# Reading a nanobody interface on an Ambispora protein

The starting design was a 116-residue nanobody set against 5141_t:CDS:1, an Ambispora protein whose sequence here may cover only one domain.

Target: MTVLVKNTQRFLPIPKTLKRDLEKLLTLARFPDWDLGVHLAGNRYIRHLNNRYRNKAKPTDILSFPFTTVFSVFFFNALSPGILPHPETPDFRNLGDLVISVEYVKHWCKKHDQKFQKRLPVLCVHGICHLLGYDHETDVEWEEMKLREEEILDRFWAWKYN

Starting nanobody: QVQLQESGGGLVQAGGSLRLSCAASGNIENMDLRGWYRQAPGKEREFVAGIFLLSTYYADSVKGRFTISRDNAKNTVYLQMNSLKPEDTAVYYCAAADMKTKKRYWGQGTQVTVSS

Structure prediction before any mutation:
């Protein structure tokens, strides 16, 4: 299991347990031993990515870059028939990348009277579910993703604080 | 336009190492997805390794032996190939992709030959 955390921001201290917590979240999502990249950045960097890849010149709290979306552009002709590139594709064993703006989340937490330490796992689970192919374009997809997120988070909180 | 230039190919004995380089020039702002393919005679071009943001991706046949990396200041991507085997003999192509337009760009290829 290789979770790589890159921190390039100074807006908030990052919990020393973050890597361990992310590894637990992956285990609870049923993807132990899969790779995940997490970049903790500021608004300037995430706005740049959001504009480049989503055509939205504004910051956001998190961007997800699933391996399947990244490689469908690059490696379409390299996949053999019958290969399942979705979560059951052990050949790569990498979910992809999350980019989180700690600056954005700090402001959001202050506005909504929430603790950063409590918000960060919620965002990470949300991002992991996007990397796994959940979406919220329809009401059915929205409910499916929300139920999965709640299942993972309930077990995570029980583990972390009990 | 985007131009990709490979270097570092050559002849090496089995068990040896080579390092391939791929320098990019031109309009590369949207070319964060970079990688390597290879093609042996009579075979289809196959994926070797890729890099995007923090994540690296490898074909199973090269995991643990090959390492992709990049130097953003030089707009260059590297493939460190260790423990080379005769079946690694191929023309190696570097690649870049624009995720917005789906357009892919290829280098001209560099020959890697691994002798017994």
């Amino acid at each position: 299991m290789t979770v790589l955390v890159k921190n390039t921001q100074r807006f908030l201290p990052i919990p020393k347990t973050l890597k361990r917590d992310l590894e637990k979240l992956l285990t609870l999502a049923r993807f132990p031993d899969w790779d995940l990249g997490v970049h903790l950045a500021g608004n300037r960097y995430i706005r740049h990515l959001n504009n480049r890849y989503r055509n939205k010149a504004k910051p956001t709290d998190i961007l997800s870059f699933p391996f399947t979306t990244v490689f469908s552009v690059f490696f379409f002709n390299a996949l053999s028939p019958g290969i399942l590139p979705h979560p059951e594709t052990p050949d790569f064993r990498n979910l992809g990348d999350l980019v989180i703006s700690v600056e954005y989340v700090k402001h959001w937490c202050k506005k909504h009277d929430q603790k950063f330490q409590k918000r960060l796992p919620v965002l990470c689970v949300h991002g992991i579910c996007h990397l796994l192919g959940y979406d919220h374009e329809t009401d059915v997809e929205w409910e499916e993703m929300k139920l999965r997120e709640e299942e993972i988070l309930d077990r995570f909180w029980a583990w972390k604080y009990n | 336009q985007v131009q990709l230039q490979e270097s570092g190919g050559g002849l090496v004995q089995a068990g040896g190492s080579l390092r391939l380089s791929c320098a990019a020039s031109g309009n590369i702002e949207n070319m964060d997805l970079r990688g390597w393919y290879r093609q042996a005679p009579g075979k289809e071009r196959e994926f070797v390794a890729g890099i995007f943001l923090l994540s690296t991706y490898y074909a199973d046949s090269v995991k643990g032996r090959f390492t992709i990396s990049r130097d953003n200041a030089k707009n260059t991507v590297y493939l460190q190939m260790n423990s080379l085997k005769p079946e690694d003999t191929a023309v190696y192509y570097c690649a870049a992709a624009d995720m917005k337009t789906k357009k892919r760009y290829w280098g001209q290829g560099t020959q890697v030959t691994v002798s017994s």

Every structure and change in binding described here was computed, and none was measured. Numbering runs sequentially along each chain, without an antibody scheme.

The nanobody's CDR2 reached the target's strands, with L54 against L4, K6 and G37 to H39, and S55 hydrogen-bonded to target D97. Binder L33, Y37, F47, F52 and Y57 covered a hydrophobic, largely helical stretch from target F65 to F75. At another edge, N30 and D32 of CDR1 and M99 and K100 of CDR3 met target R52, Y53 and N55. Each round was compared with the parent, the best design up to then.

## Round 1: L33F/D98T

The L33F/D98T variant was predicted to perform worse than the parent. In CDR1, L33 had rested on target F74, and the phenylalanine also reached V70 and V73. In CDR3, D98 had no stable contact, and threonine only grazed target V73. The wider coverage did not explain the loss, and neither swap could be blamed alone.

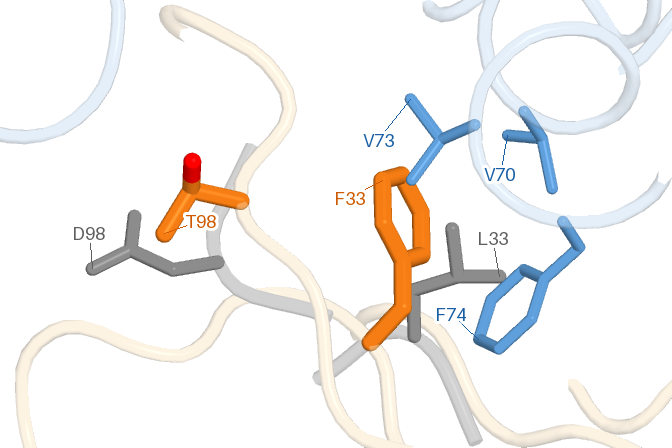
L33F/D98T beside target V70, V73 and F74, with old side chains gray, new ones orange and the target blue. Here and below, any dashes link polar atoms that lie close in one sampled model; some don't hold up in repeat predictions, and the text doesn't count them.

## Round 2: M99L

Benchmarked against the parent, M99L ranked about equally for predicted binding. The CDR3 leucine kept methionine's packing on target Y53 and added V73, while framework K63 lost its hydrogen bond to the backbone of target D91. Either hydrophobic side chain seemed to serve, and M99 stayed.

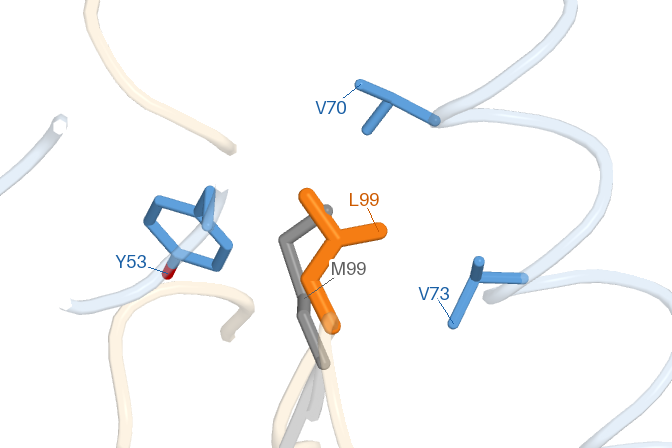
M99L with target Y53, V70 and V73.

## Round 3: D32G

Modelled binding by the D32G variant resembled the parent's. Glycine gave up the CDR1 aspartate's hydrogen bond to target Y53. Elsewhere, binder N30 gained a hydrogen bond to target R52, M99 reached T69, and Y57 traded F71 for F92. The lost bond was perhaps dispensable or offset, and the parent was retained.

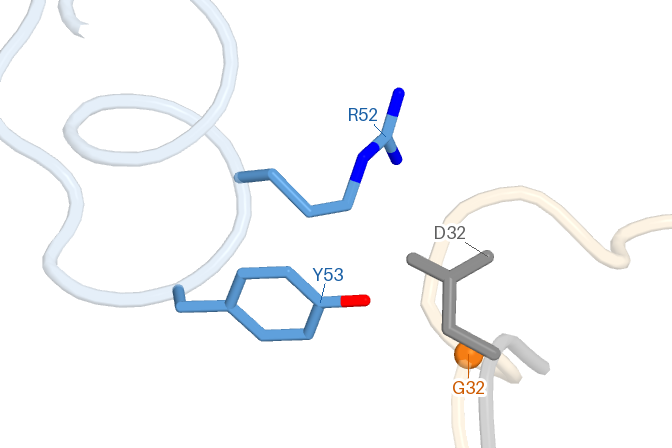
D32G near target R52 and Y53.

## Round 4: T56Y

With T56Y, the computed association was about as strong as the parent's. This CDR2 threonine had only brushed target N94, and tyrosine merely brushed F67, suggesting a peripheral position. Binder N30 and K100 gained contacts with target R52, to no clear benefit, and the swap was dropped.

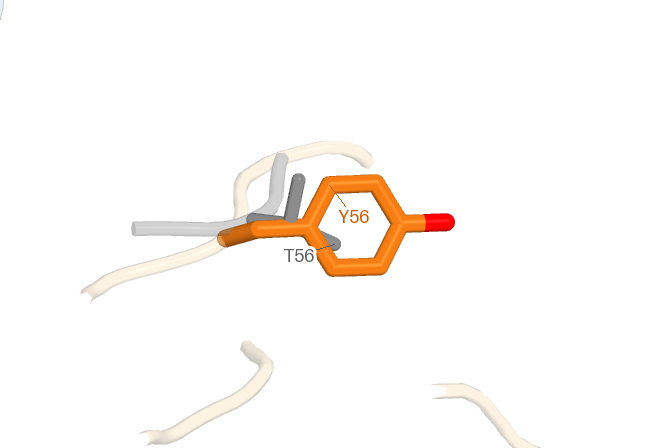
T56Y, with no target residue near enough to be drawn.

## Round 5: R104N

Predicted binding was preserved under R104N. The CDR3 arginine had skimmed target V73 through N77, whereas asparagine skimmed only N77. Binder K100 also exchanged its hydrogen bond to target N55 for packing on R52. Arginine apparently contributed little on this mostly nonpolar surface, but asparagine offered nothing more and was not adopted.

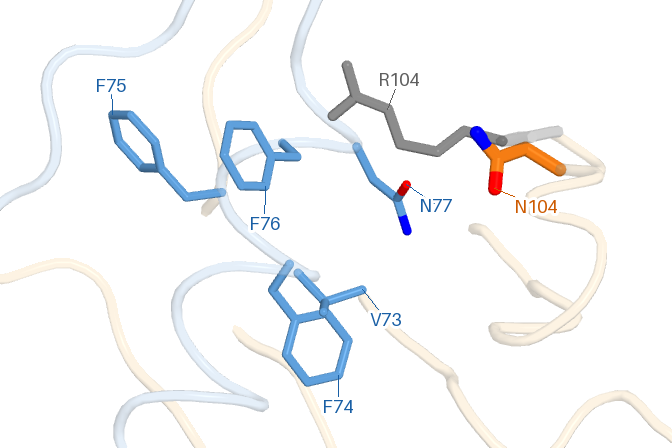
R104N alongside target V73 through N77.

## Round 6: G50K/R104H

G50K/R104H was predicted to perform far worse than the parent. The complex could not be placed reliably, so there were no new contacts to read. G50 in CDR2 had made no lasting target contact, and R104 only light ones. Since position 104 had accepted asparagine, I suspected that lysine lacked room at 50, though the pair left that unproven.

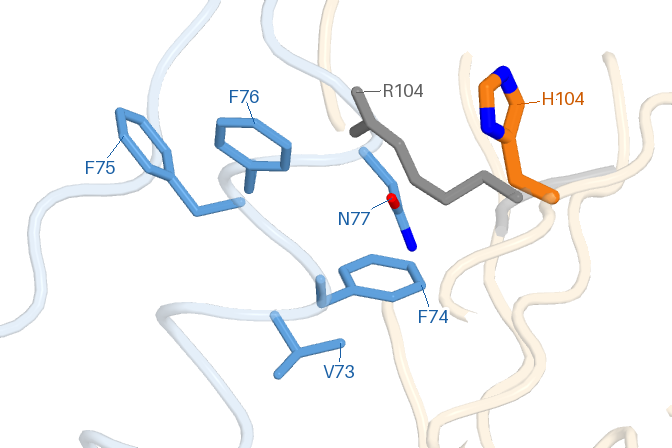
R104H with target V73 through N77.

## Round 7: Y57L

Set against the parent, Y57L ranked far higher for predicted binding and became the new parent. The CDR2 tyrosine had packed on target F67 and F71; leucine kept both and added F75 and F92. Binder L33 and F52 also reached F71 and N30 hydrogen-bonded to R52, although F52 left target Y53 and K63 lost its hydrogen bond to D91. A compact, branched side chain without a hydroxyl probably nested better among the phenylalanines, letting its neighbors settle too.

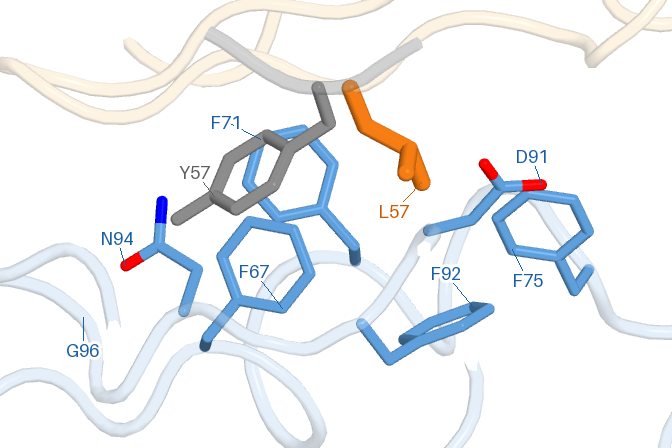
Y57L among target F67, F71, F75 and F92.

## Round 8: G35K

Computed binding by G35K trailed far behind the parent's. This CDR1 glycine had lain lightly against target F74, and lysine found no stable partner. Binder F52 regained target Y53, but L33 came off V70, V73 and F74. A long, charged side chain probably disrupted the close fit over the hydrophobic helix.

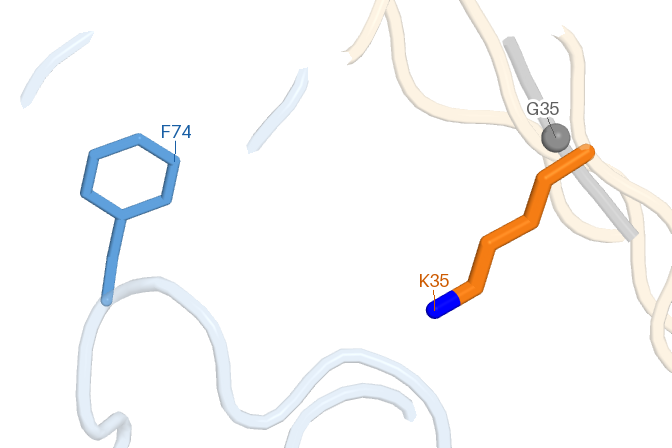
G35K next to target F74.

## Round 9: F52Q

In the F52Q variant, the modelled interaction was far weaker than in the parent. The CDR2 ring had packed on target F65, V70 and F71; glutamine instead hydrogen-bonded to D97 and the F65 backbone. Binder L53 and S55 gained hydrogen bonds too, but Y37 lost its bond to target F74, S55 left F71 and L57 left F75. The polar gains apparently could not repay the lost hydrophobic burial.

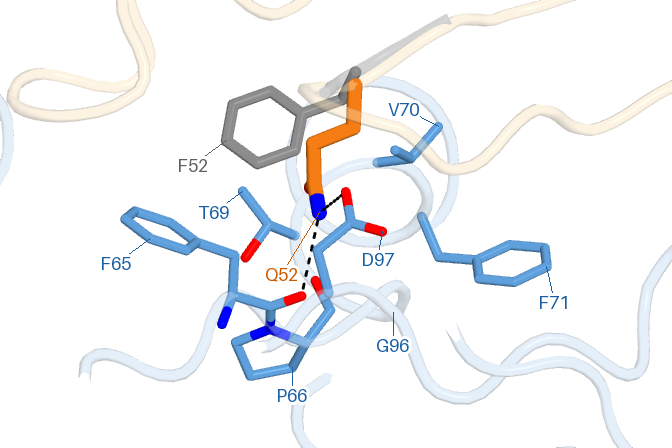
F52Q with target F65, V70, F71 and D97.

## Round 10: L54F

Predicted binding was impaired under L54F. At this CDR2 position, phenylalanine kept leucine's packing on target K6 and G37 to H39, and its backbone hydrogen bond to D97, but lost L4. A salt bridge between binder K63 and target D91 also went. The flat ring probably fitted these strands less well than a branched chain.

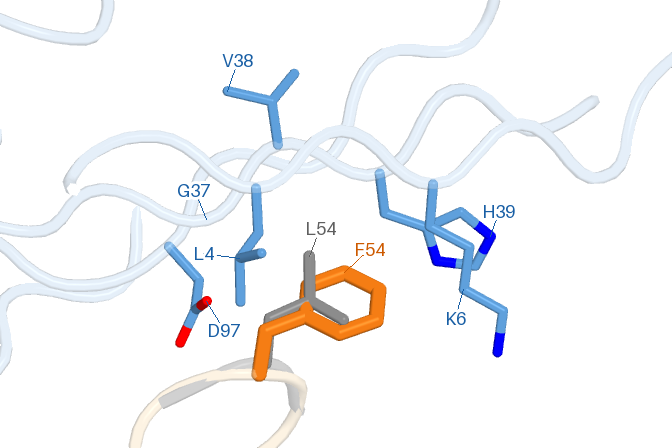
L54F against target L4, K6, G37 to H39 and D97.

## Round 11: T56I

T56I was expected to perform on par with the parent. Threonine had grazed target F67, F71 and N94, and isoleucine grazed F67 and N94, while binder N30 lost its hydrogen bond to R52. As with tyrosine, added hydrophobicity seemed to find little to bury, so T56 remained.

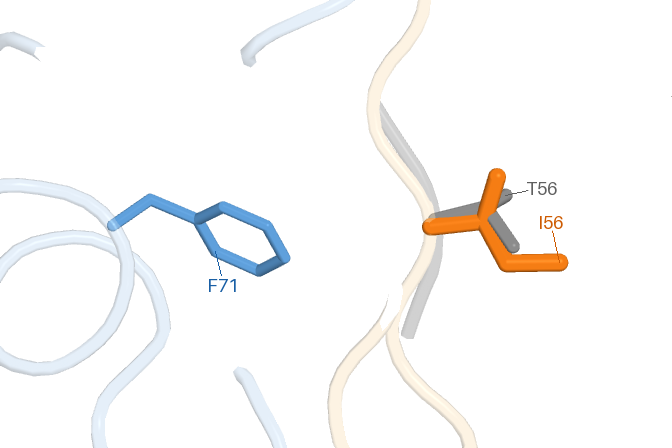
T56I near target F71.

## Round 12: G35K/S55W

Compared with the parent, G35K/S55W ranked far lower for predicted binding. S55 had packed on target F67 and F71 and hydrogen-bonded to D97. Tryptophan spread toward target T2, L4, D35 to G37 and N94, bonding to the G96 backbone instead of D97. Binder K35 only brushed V70, L33 lost V73 and F74, and Y37 lost its hydrogen bond to F74. G35K had been very costly alone, so tryptophan's own effect was unclear, beyond failing to rescue it.

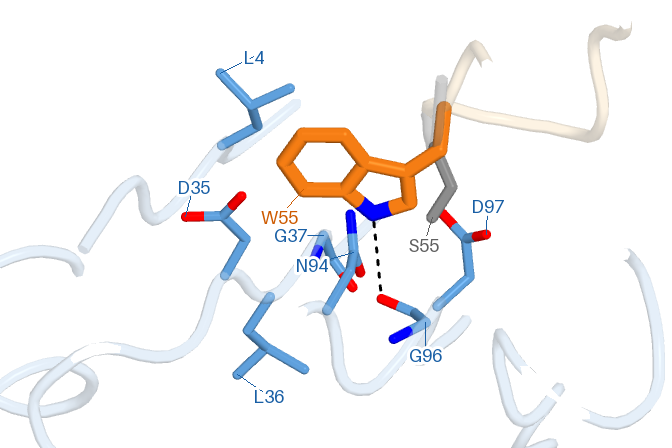
S55W amid target L4, D35 to G37, N94, G96 and D97.

## Round 13: L33Y/A97S

Modelled binding by L33Y/A97S fell far short of the parent's. L33 had covered target V70, F71, V73 and F74; tyrosine kept the last two and shifted toward N77. In CDR3, binder A97 had packed on F74, whereas serine hydrogen-bonded to N77. Framework Y37 also lost its packing on F74. Added polarity around that ring was a plausible cause, though the swaps were not separated.

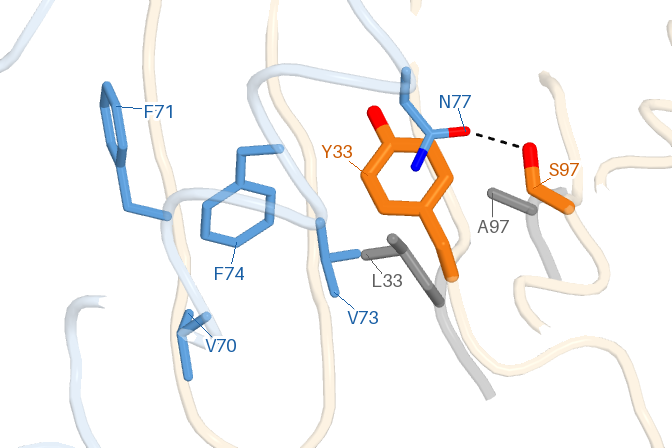
L33Y/A97S with target V70, F71, V73, F74 and N77.

## Round 14: K100Q/R104L

With K100Q/R104L, the predicted interaction was stronger than the parent's, and both CDR3 swaps were carried forward. K100 had hydrogen-bonded to target N55, while glutamine bonded to the R52 backbone. Leucine packed on target F74, which arginine had only skimmed. Covering that ring, which asparagine had not done, may have helped, as may shedding positive charge near R52. Neither swap was tested alone.

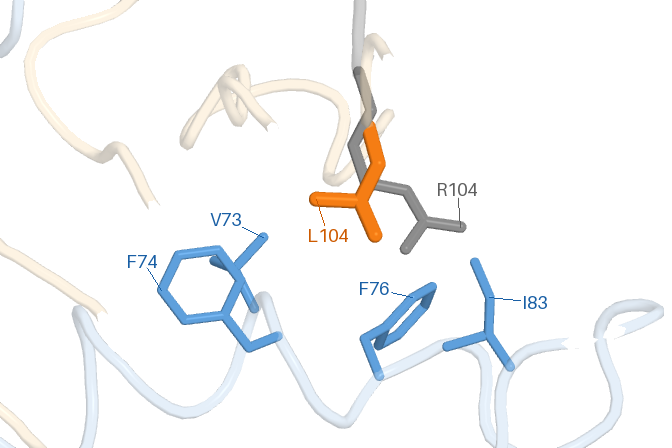
R104L beside target V73, F74, F76 and I83.

## Round 15: E29W/S55K

Computed binding was severely impaired under E29W/S55K. In CDR1, E29 had made a backbone hydrogen bond to target R52, and tryptophan held no stable contact. Lysine at 55 packed more widely, including on target L36, N94 and G96, but lost serine's hydrogen bond to D97, and binder L54 slipped off H39. Either lost bond could have mattered, as could crowding by the lysine.

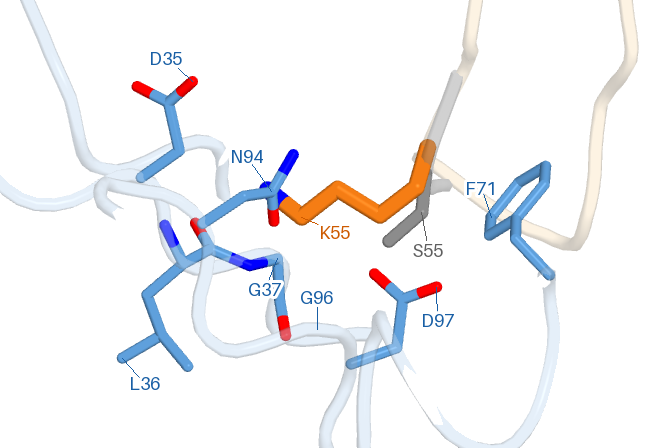
S55K with target D35 to G37, F71, N94, G96 and D97.

## What the predictions favor on this target

The best design was Y57L/K100Q/R104L, with a confidently modelled interface and far better predicted binding than the start.

Final nanobody: QVQLQESGGGLVQAGGSLRLSCAASGNIENMDLRGWYRQAPGKEREFVAGIFLLSTLYADSVKGRFTISRDNAKNTVYLQMNSLKPEDTAVYYCAAADMQTKKLYWGQGTQVTVSS

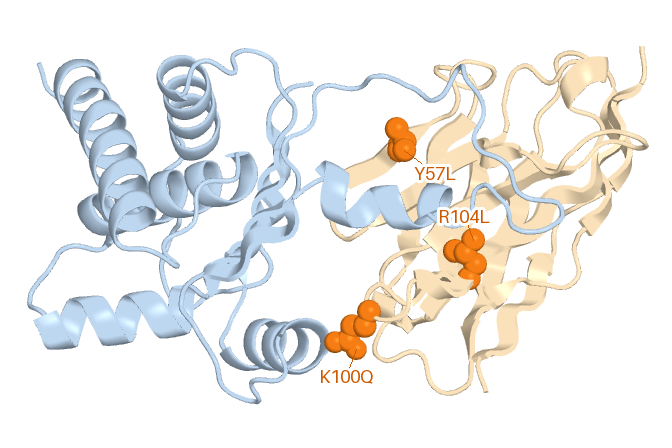
The final complex, with the target pale blue, the binder pale orange and the changed side chains as orange spheres.

The predictions favored close hydrophobic packing on the target's phenylalanine-rich face. That meant leucine at binder position 57 among target F67, F71, F75 and F92, and phenylalanine at 52 over F65, V70 and F71. Binder L33, Y37, F47 and L104 surrounded target F74, while leucine at 54 suited the neighboring strands better than phenylalanine.

Polar contacts framed that core, with binder S55 on target D97 and E29 and Q100 on R52. The evidence for these, and for L104 and L33, came from paired swaps. Positions 32, 56 and 99 tolerated the alternatives tried.

The changes to avoid were lysine in place of binder G35 and a polar side chain at 52. Paired swaps also cautioned against lysine at 50, aromatics at 33, serine at 97 and large residues at 55. Throughout, extra contacts alone were a poor guide, and the predictions favored side chains that fitted without dislodging their neighbors from the hydrophobic face.